# Matching an Antibody Fv to a Mixed Acidic and Greasy Surface on a CheY-like Receiver Domain

Some protein surfaces offer a binder one obvious kind of chemistry. This one offers several at once: acidic side chains, basic ones close by, and greasy patches between them. A binder must answer each charge without leaving the greasy patches uncovered, and a side chain suited to one spot may be wrong a few ångströms away.

The target is the CheY chemotaxis protein, or a CheY-like receiver domain, from Paracoccus chinensis. Receiver domains act as phosphorylation-controlled switches in bacterial signalling. The structures and outcomes below are a prediction model's view of the interface; none was measured in a laboratory.

Target sequence: MTANPPLAALKGCRVLVVEDEFFQAKDLARALSEAGAVPVGPVPSFRDAVEALDRNDVIDAAVLDINLRGQMAYEVADVLASRGIPFLFATGYDPELLPEAHRDRPIYEKPFRMDYLLAGVASLCAQSAAKA

Starting antibody Fv, VH and VL: VH: QVQLQQSDAELVKPGASVKISCKASGYDFTNSIIHWAKQKPEQGLEWIGYINIKNGNIKYNEKFKGKATLTADKSSSTAYMQLNSLTSEDSAVYFCKRLSSKHWGQGTTLTVSS VL: DIQMTQSPASLSVSVGETVTITCRASENIRGLLAWYQQKQGKSPQLLVYAADLLADGVPSRFSGSGSGTQYSLKINSLQSEDFGSYYCQHSFTLPWTFGGGTRLEIK

Here is the predicted structure of the unmutated complex.
Amino acid sequence: MTANPPLAALKGCRVLVVEDEFFQAKDLARALSEAGAVPVGPVPSFRDAVEALDRNDVIDAAVLDINLRGQMAYEVADVLASRGIPFLFATGYDPELLPEAHRDRPIYEKPFRMDYLLAGVASLCAQSAAKA
Amino acid sequence: QVQLQQSDAELVKPGASVKISCKASGYDFTNSIIHWAKQKPEQGLEWIGYINIKNGNIKYNEKFKGKATLTADKSSSTAYMQLNSLTSEDSAVYFCKRLSSKHWGQGTTLTVSS
Amino acid sequence: DIQMTQSPASLSVSVGETVTITCRASENIRGLLAWYQQKQGKSPQLLVYAADLLADGVPSRFSGSGSGTQYSLKINSLQSEDFGSYYCQHSFTLPWTFGGGTRLEIK
């Protein structure tokens, strides 16, 4: 475990969660909220992620599963990248399935420890705040 | 309940500058992104740029770099767009809007005339 | 820049008819497309976002569809209040360009 930004970076950070497994999505959203972040979603599909991106002015960071109901999350990742929104993958799938453009993103393989994932998200939130 | 109230119409001379305001109410301005658009009479809309109020990030359409400057004042919940070195081509209606696409300001008509 | 080609540029129709307006993007915009209605002298008002989701308060006679590069707005059983101008806009990569507009007029 390297020294990471304090979890205080999660406070007020609006985090889009794209995950189709209900209990995993709910657990992550709860953990984010308890750490002071503002979960957006969770949403289970690309279509719902697009809706969330259109209905929420600010999204500071995102957590994506690579596979959403048997479909790859490539198009969500493309949209996040195009908007400069930092994101990470939290997935049980092989990262080599990702297009080259997204292979350098942080990846948390399932099953993951929630405290490690929260530290990863805090790093994204710090990146987003530093862009000002 | 959400409102974006823009400043009044402006009549200005070529070469001058103008600063159009967009005062927000009914929502959390500090967690928002304000976009600006230009519409010439009987013509289409052009996207000018946005300002992220939360983190201060600003993006411009390359066409408007140097022409437009976007700022905001969190304490007054107001976004601003300054247009510089005005010419008759800048005569248009200018709108502010939220990223969410639901709410637009009423528009500010700018007339540049000698 | 992504070009949005909107057609037709104008359309003259009668109340009760069904109208379809199209937008073609020069590249895949991932369904990030909105439709706006604009009455003369007013600001645009959102009709459809995310290609096919109706904005709050918009009558169900409006519907959006499409994916990739091809998108449509359909107005079933046109009403007198539906005349005006219509614009599409993508929200994928910057700049977020608009279509050229469609003026819908009473025949």
């Amino acid at each position: 475990m390297t020294a990471n930004p304090p979890l205080a970076a999660l406070k007020g950070c609006r985090v889009l969660v794209v995950e189709d497994e209900f209990f995993q999505a709910k657990d992550l959203a709860r953990a984010l909220s308890e750490a002071g972040a503002v979960p957006v979603g969770p949403v289970p599909s690309f279509r719902d992620a697009v809706e969330a991106l259109d209905r929420n002015d600010v999204i500071d960071a995102a957590v994506l599963d690579i596979n959403l109901r048997g479909q790859m999350a490539y198009e969500v990742a493309d949209v996040l990248a195009s908007r400069g929104i930092p994101f990470l993958f939290a997935t049980g799938y092989d990262p080599e399935l990702l297009p080259e453009a997204h292979r350098d993103r942080p990846i948390y393989e399932k099953p993951f420890r929630m405290d490690y994932l929260l530290a990863g998200v805090a790093s994204l939130c710090a990146q987003s705040a530093a862009k000002a | 309940q959400v409102q974006l109230q823009q400043s009044d119409a402006e009549l200005v001379k070529p070469g001058a500058s103008v600063k159009i305001s967009c005062k927000a109410s009914g929502y959390d301005f500090t967690n928002s992104i304000i976009h600006w658009a230009k519409q010439k009479p009987e013509q289409g809309l052009e996207w000018i740029g946005y300002i992220n109020i939360k983190n201060g990030n600003i993006k411009y359409n390359e066409k408007f770099k140097g022409k437009a400057t976007l700022t905001a004042d969190k304490s007054s919940s107001t976004a601003y767009m300054q247009l510089n070195s005005l010419t008759s081509e800048d005569s248009a209606v200018y709108f502010c809007k939220r990223l969410s696409s639901k709410h637009w300001g009423q528009g500010t008509t700018l007339t540049v005339s000698s | 820049d992504i070009q949005m080609t909107q057609s037709p540029a104008s359309l003259s129709v009668s109340v009760g008819e069904t109208v379809t307006i199209t937008c073609r993007a020069s590249e895949n915009i991932r369904g990030l497309l909105a439709w706006y209605q604009q009455k003369q002298g007013k600001s645009p008002q959102l009709l459809v976002y995310a290609a096919d989701l109706l904005a709050d308060g918009v009558p169900s006679r409006f519907s959006g569809s499409g994916s990739g590069t091809q998108y449509s707005l359909k107005i079933n059983s046109l009403q007198s209040e539906d005349f005006g101008s219509y614009y599409c806009q993508h929200s994928f990569t910057l700049p977020w360009t608009f279509g050229g507009g469609t003026r819908l007029e009473i025949k």

Residues are numbered sequentially along each chain, not by an antibody scheme. In the starting model, VH lay over the target's Asp57 loop, with Arg98 paired to Asp57 and Lys54 to Asp60. VL covered two helices, one carrying Phe46, Val50, Glu51 and Asp54, the other Glu75, Asp78, Val79 and Ser82.

## VL Asn28Leu

The first design changed Asn28, in CDR-L1, to leucine. Asn28 had made no steady contact with the target. If Asn28Leu was introduced, the model predicted, what followed was looser binding, so the start remained the running best. Leu28 found no steady contact either, while nearby Arg30 lost its packing on target Val79 and Phe92 its packing on Ser82. The contacts do not explain why those neighbors shifted.

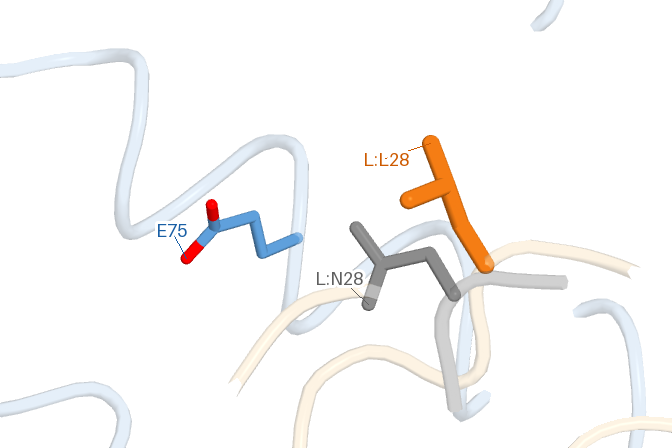
Close-up of VL Asn28Leu near target Glu75, with the old side chain in gray, the new one in orange and the target in blue. In every panel, a dashed line is a polar contact in that particular model; only those that persist from model to model count as bonds in the text.

## VL Arg30Leu, Tyr49Arg and Phe92Thr

The next design carried three VL mutations. Arg30 (CDR-L1) had formed a salt bridge with target Asp78 and packed on Glu75 and Val79. Tyr49 (framework) had hydrogen-bonded to Glu51 and Arg55 and packed on both and on Asp54. Phe92 (CDR-L3) had packed on Asp78, Val79 and Ser82. The computed affinity flag pointed steeply down, and the running best stood. None of the new side chains could be placed with confidence. A likely reason is that charge pairing and aromatic packing were removed together, though the individual shares cannot be separated.

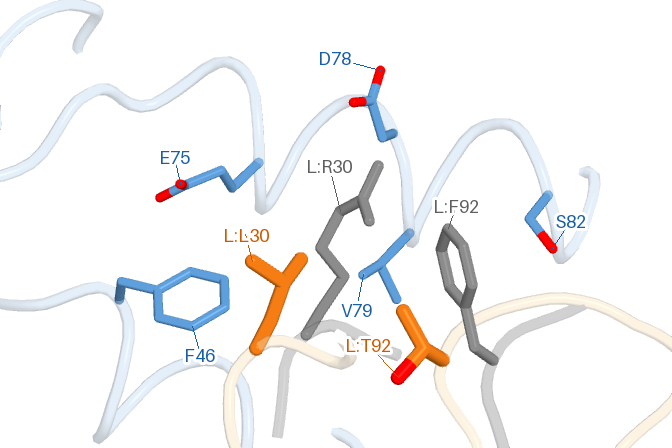
Close-up of VL Arg30Leu and Phe92Thr, with target Phe46, Glu75, Asp78, Val79 and Ser82.

## VL Gly31Leu

This design changed Gly31, in CDR-L1, to leucine. Gly31 had made no steady contact. Applied to the running best, Gly31Leu was predicted to favor binding, and the design became the new running best. Leu31 packed on target Phe46, a sensible match of greasy side chain to aromatic ring. In VH, Ile33 and Ser100 also gained hydrogen bonds to Asp57.

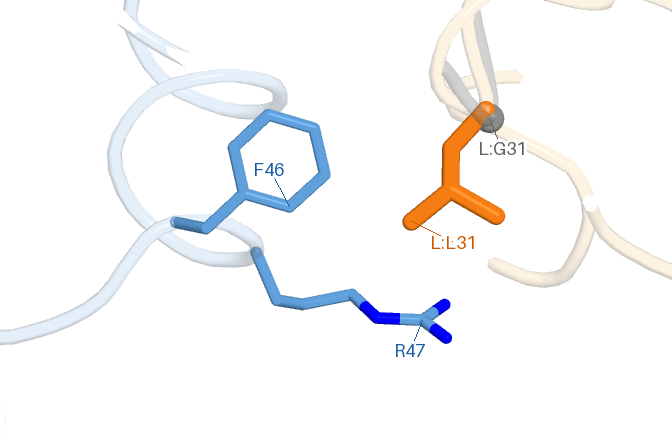
Close-up of VL Gly31Leu, with target Phe46 and Arg47.

## VL Leu32Ile and Phe92Ile

Two VL positions became isoleucine. Leu32 (CDR-L1) had packed on target Val50 and Val79, and Phe92 on Asp78, Val79 and Ser82. Our calculations indicated that the pair strongly disfavored complex formation with the target, and the design was set aside. Ile32 kept its contacts and added Phe46, but Ile92 only grazed Val79 and Ser82. Loss of the aromatic ring at 92 is the likelier cause, although the mutations were not tested apart.

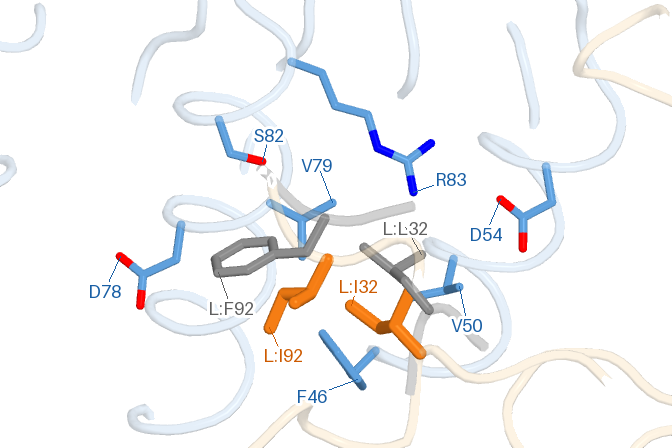
Close-up of VL Leu32Ile and Phe92Ile, with target Phe46, Val50, Asp54, Asp78, Val79, Ser82 and Arg83.

## VH Lys54Phe and Gly56Leu

Attention moved to CDR-H2. Lys54 had formed a salt bridge with target Asp60, packed on it, and hydrogen-bonded through its side chain to the backbone of Gly12. Gly56 had only brushed Ala132. If Lys54Phe and Gly56Leu were introduced, the prediction was much looser binding, and the running best held. Neither new side chain settled into a confident position. Phenylalanine cannot replace lysine's positive charge opposite Asp60, which probably contributed.

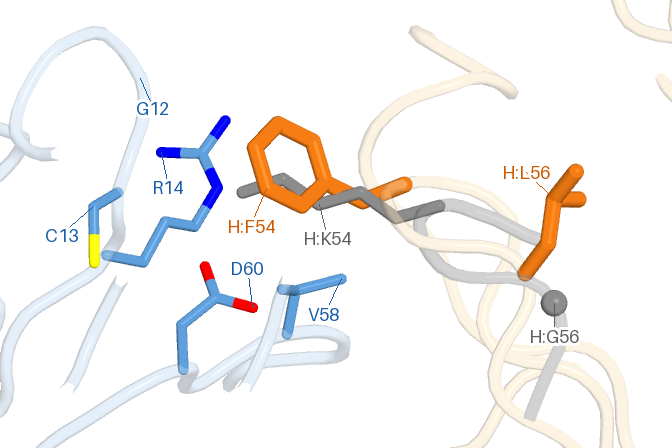
Close-up of VH Lys54Phe and Gly56Leu, with target Gly12, Cys13, Arg14, Val58 and Asp60.

## VL Arg30Lys, Leu31Thr and Thr93Asn

Three VL mutations came together here. Arg30 had paired with target Asp78 and packed on it and Val79, Leu31 had packed on Phe46, and Thr93 (CDR-L3) had lightly touched Ser82. The computed affinity flag fell sharply, leaving the running best in place. Lys30 kept the salt bridge but not the packing, Thr31 made only slight contact with Phe46, and Asn93 behaved much like Thr93. Reduced packing is a plausible reason, since the charge pair survived.

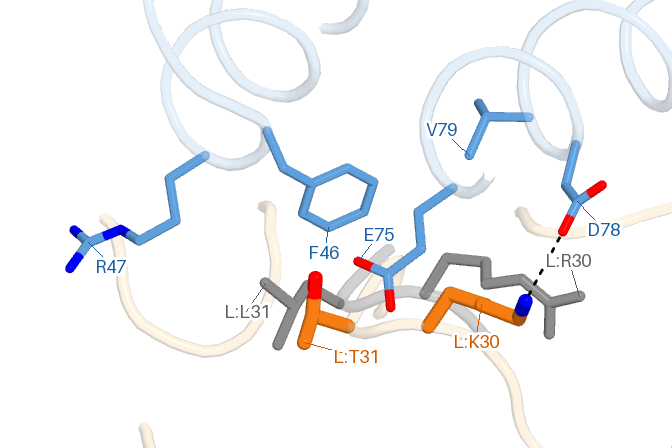
Close-up of VL Arg30Lys and Leu31Thr, with target Phe46, Arg47, Glu75, Asp78 and Val79.

## VH Ser100Leu and VL Phe92Ala

This design paired a CDR-H3 mutation with one in CDR-L3. Ser100 had hydrogen-bonded to target Asp57, partly through its backbone, and packed on Arg55, Asn56 and Asp57. Phe92 had packed on Asp78, Val79 and Ser82. Applied to the running best, the pair was predicted to disfavor binding by a wide margin and was not kept. Leu100 packed on Asp54 instead, while Ala92 retained only a backbone hydrogen bond to Ser82. Leucine cannot hydrogen-bond through its side chain, and alanine has no ring; either loss could have mattered.

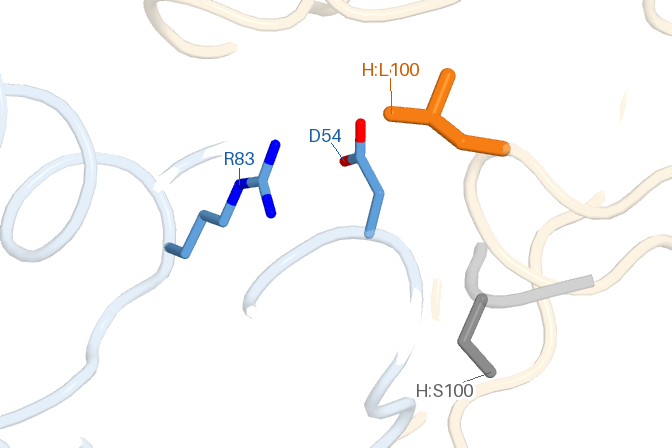
Close-up of VH Ser100Leu, with the old binder laid onto the new pose and target Asp54 and Arg83 drawn.

## VH Lys54Arg and Ser100Arg

Both VH mutations introduced arginine. Lys54 had held target Asp60 and the backbone of Gly12; Ser100 had held Asp57. Our calculations indicated that the two together disfavored complex formation with the target, so the running best was unchanged. Arg54 preserved the salt bridge and the hydrogen bond, but Arg100 packed on Asp54 and lost the Asp57 contacts. Position 100 is therefore the likelier source of the loss, though this was not isolated.

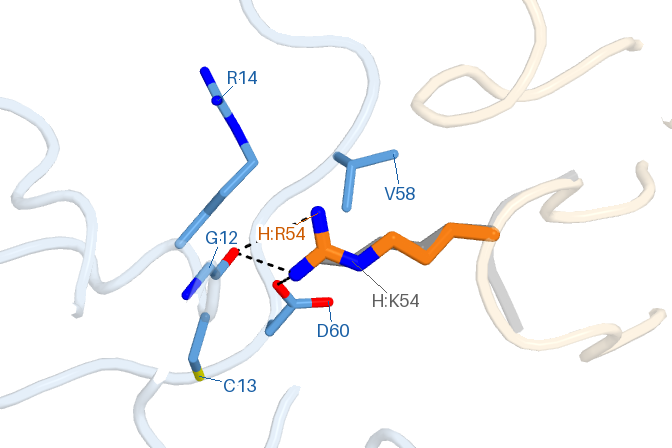
Close-up of VH Lys54Arg, with target Gly12, Cys13, Arg14, Val58 and Asp60.

## VH Ile33Arg, VH Ser100Asn and VL Phe92Thr

Ile33 (CDR-H1) had packed on target Asp57 and Val58 and made a backbone hydrogen bond to Asp57. Ser100 had again bonded to Asp57, and Phe92 had packed on Asp78, Val79 and Ser82. If all three mutations were introduced, the model foresaw far looser binding, and the design was dropped. Arg33 made only loose contacts, Asn100 hydrogen-bonded to the backbone of Asp54, and Thr92 kept just a backbone hydrogen bond to Ser82. The lost greasy and aromatic packing offers a reasonable explanation, without ranking the three.

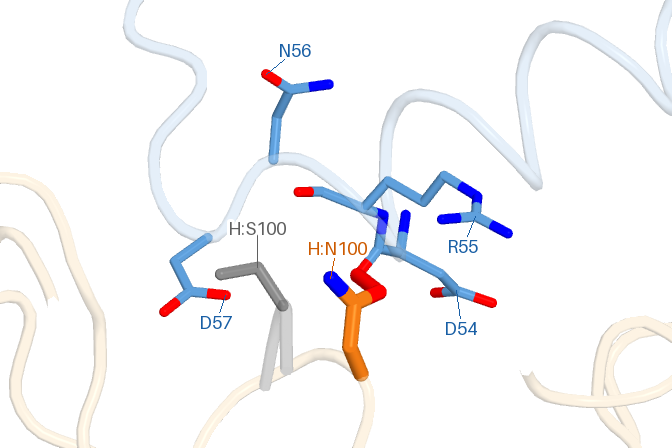
Close-up of VH Ser100Asn, with target Asp54, Arg55, Asn56 and Asp57.

## VL Thr93Ile

A single CDR-L3 mutation followed. Thr93 had lightly touched target Ser82. The computed affinity flag stayed flat, and the running best was retained. Ile93 touched Ser82 just as lightly, which fits the unchanged prediction.

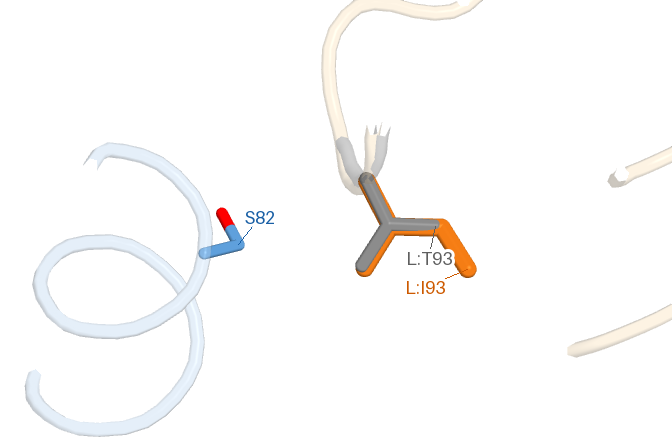
Close-up of VL Thr93Ile, with target Ser82.

## VH Leu99Gln, VL Arg30Tyr and VL Leu32Phe

Leu99 (CDR-H3) had only loose contacts, including target Asp54 and Asp57. Arg30 had paired with Asp78 and packed on it and Val79, and Leu32 had packed on Val50 and Val79. Applied to the running best, the trio was predicted to favor binding, and it was carried forward. Gln99 hydrogen-bonded to the backbones of Asn56 and Asp57, Tyr30 packed on Phe46 and Glu75, and Phe32 reached Val50, Leu53 and Val79. Wider aromatic cover and new polar contacts may have outweighed the lost salt bridge, but the three contributions cannot be divided.

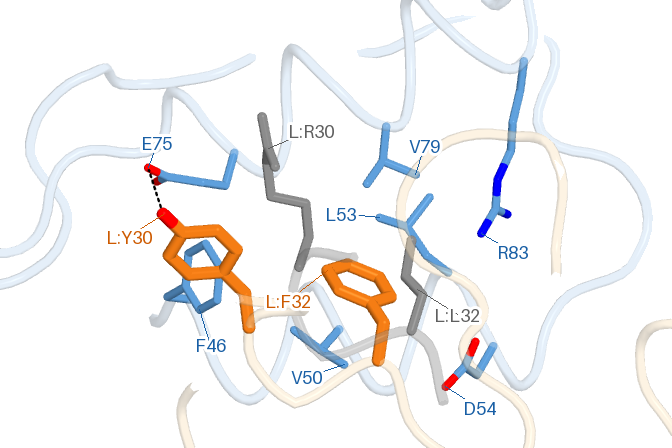
Close-up of VL Leu32Phe and Arg30Tyr, with target Phe46, Val50, Leu53, Asp54, Glu75, Val79 and Arg83.

## VL Phe92Tyr and Thr93Ile

Two neighbors in CDR-L3 changed. In the new running best, Phe92 packed on target Glu75 and Val79, and Thr93 on Asp78 and Ser82. Our calculations indicated that the pair favored complex formation with the target, making this the running best. Tyr92 kept the ring's packing and added a hydrogen bond to Asp78, while Ile93 matched Thr93's contacts. Because Thr93Ile had been neutral alone in an earlier background, Tyr92 is the likelier contributor, though not a proven one.

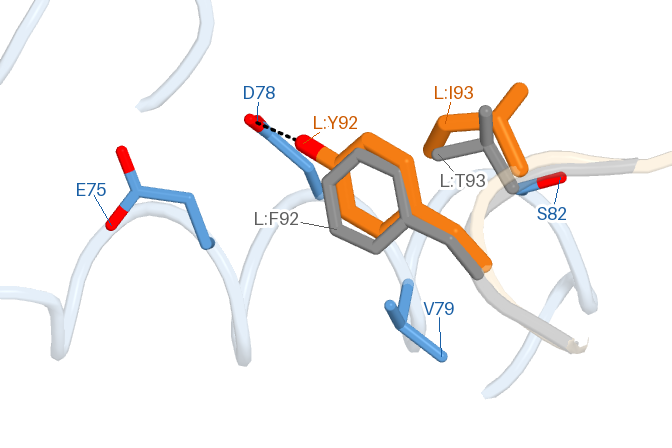
Close-up of VL Phe92Tyr and Thr93Ile, with target Glu75, Asp78, Val79 and Ser82.

## VH Ile33Leu

This design changed Ile33, which had packed on target Asp57 and Val58, to leucine. If Ile33Leu was introduced, the model expected steady binding, and the running best was kept. Leu33 packed on Asp57 and gained a backbone hydrogen bond to it, but lost Val58. The two side chains are similarly sized and equally greasy, consistent with little change.

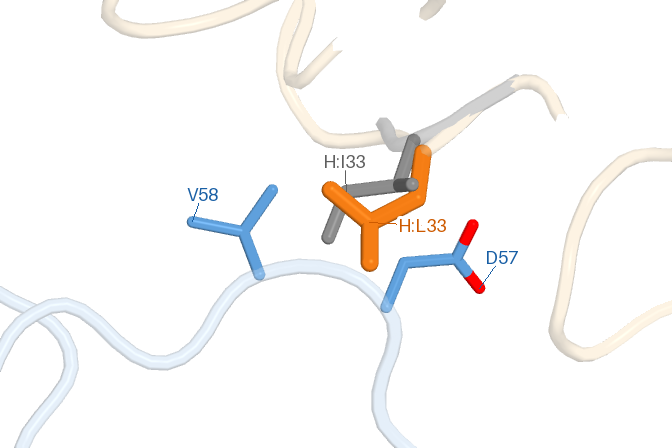
Close-up of VH Ile33Leu, with target Asp57 and Val58.

## VH Ile33Gly and VL Tyr49Lys

The last design combined Ile33Gly with Tyr49Lys. Ile33 had packed on target Asp57 and Val58, and Tyr49 on Glu51, Asp54 and Arg55. The computed affinity flag pointed down, and the running best survived. Gly33 barely reached Val58. Lys49 gained a salt bridge with Glu51 but no longer packed on Asp54 or Arg55. Lost packing at both sites is a plausible cause, with the shares unresolved.

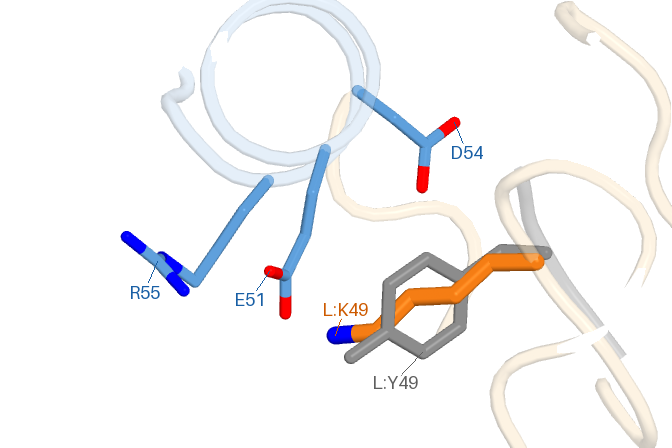
Close-up of VL Tyr49Lys, with target Glu51, Asp54 and Arg55.

The overall best was thus the design that introduced Phe92Tyr and Thr93Ile, which also carried Gly31Leu, Arg30Tyr and Leu32Phe in VL and Leu99Gln in VH. It was predicted to bind far better than the start.

Final design, VH and VL: VH: QVQLQQSDAELVKPGASVKISCKASGYDFTNSIIHWAKQKPEQGLEWIGYINIKNGNIKYNEKFKGKATLTADKSSSTAYMQLNSLTSEDSAVYFCKRQSSKHWGQGTTLTVSS VL: DIQMTQSPASLSVSVGETVTITCRASENIYLFLAWYQQKQGKSPQLLVYAADLLADGVPSRFSGSGSGTQYSLKINSLQSEDFGSYYCQHSYILPWTFGGGTRLEIK

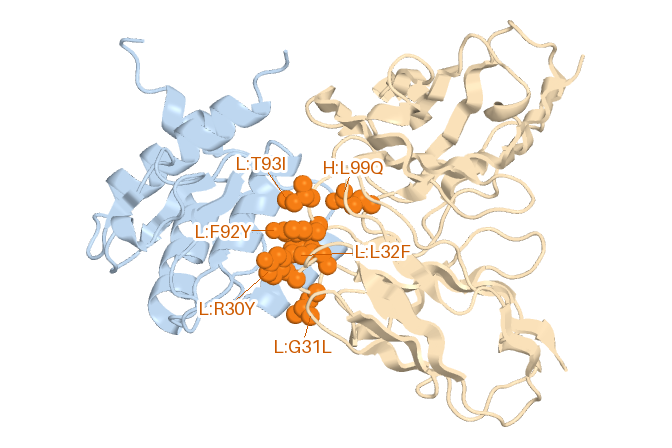
The whole final complex, with the target in pale blue, the binder in pale orange and the side chains that differ from the start as orange spheres.

## What this target wants from a binder

On the VL side, the predictions favored broad, greasy contact with Phe46, Val50 and Val79. Tyrosine at 30 and phenylalanine at 32 supplied it in the final model, though they arrived together with Gln99. Leucine at 31 helped on its own. Position 92 appeared to want an aromatic ring, preferably tyrosine beside Asp78: threonine, isoleucine and alanine all appeared in much weaker designs, always with other mutations. Tyr49 also seemed worth keeping, since arginine and lysine there both accompanied losses.

On the VH side, position 54 called for a positive charge facing Asp60, and position 33 for a medium-sized greasy side chain, either isoleucine or leucine. Small, polar Ser100 suited Asp57 better than leucine, arginine or asparagine appeared to, although none of those was tested alone. Gln99 made useful-looking contacts with the same loop.

The predictions advised against leucine at VL 28, where it found no partner, and against trading packing for charge alone. Lys30 kept a salt bridge and Lys49 gained one, yet both belonged to designs that lost ground.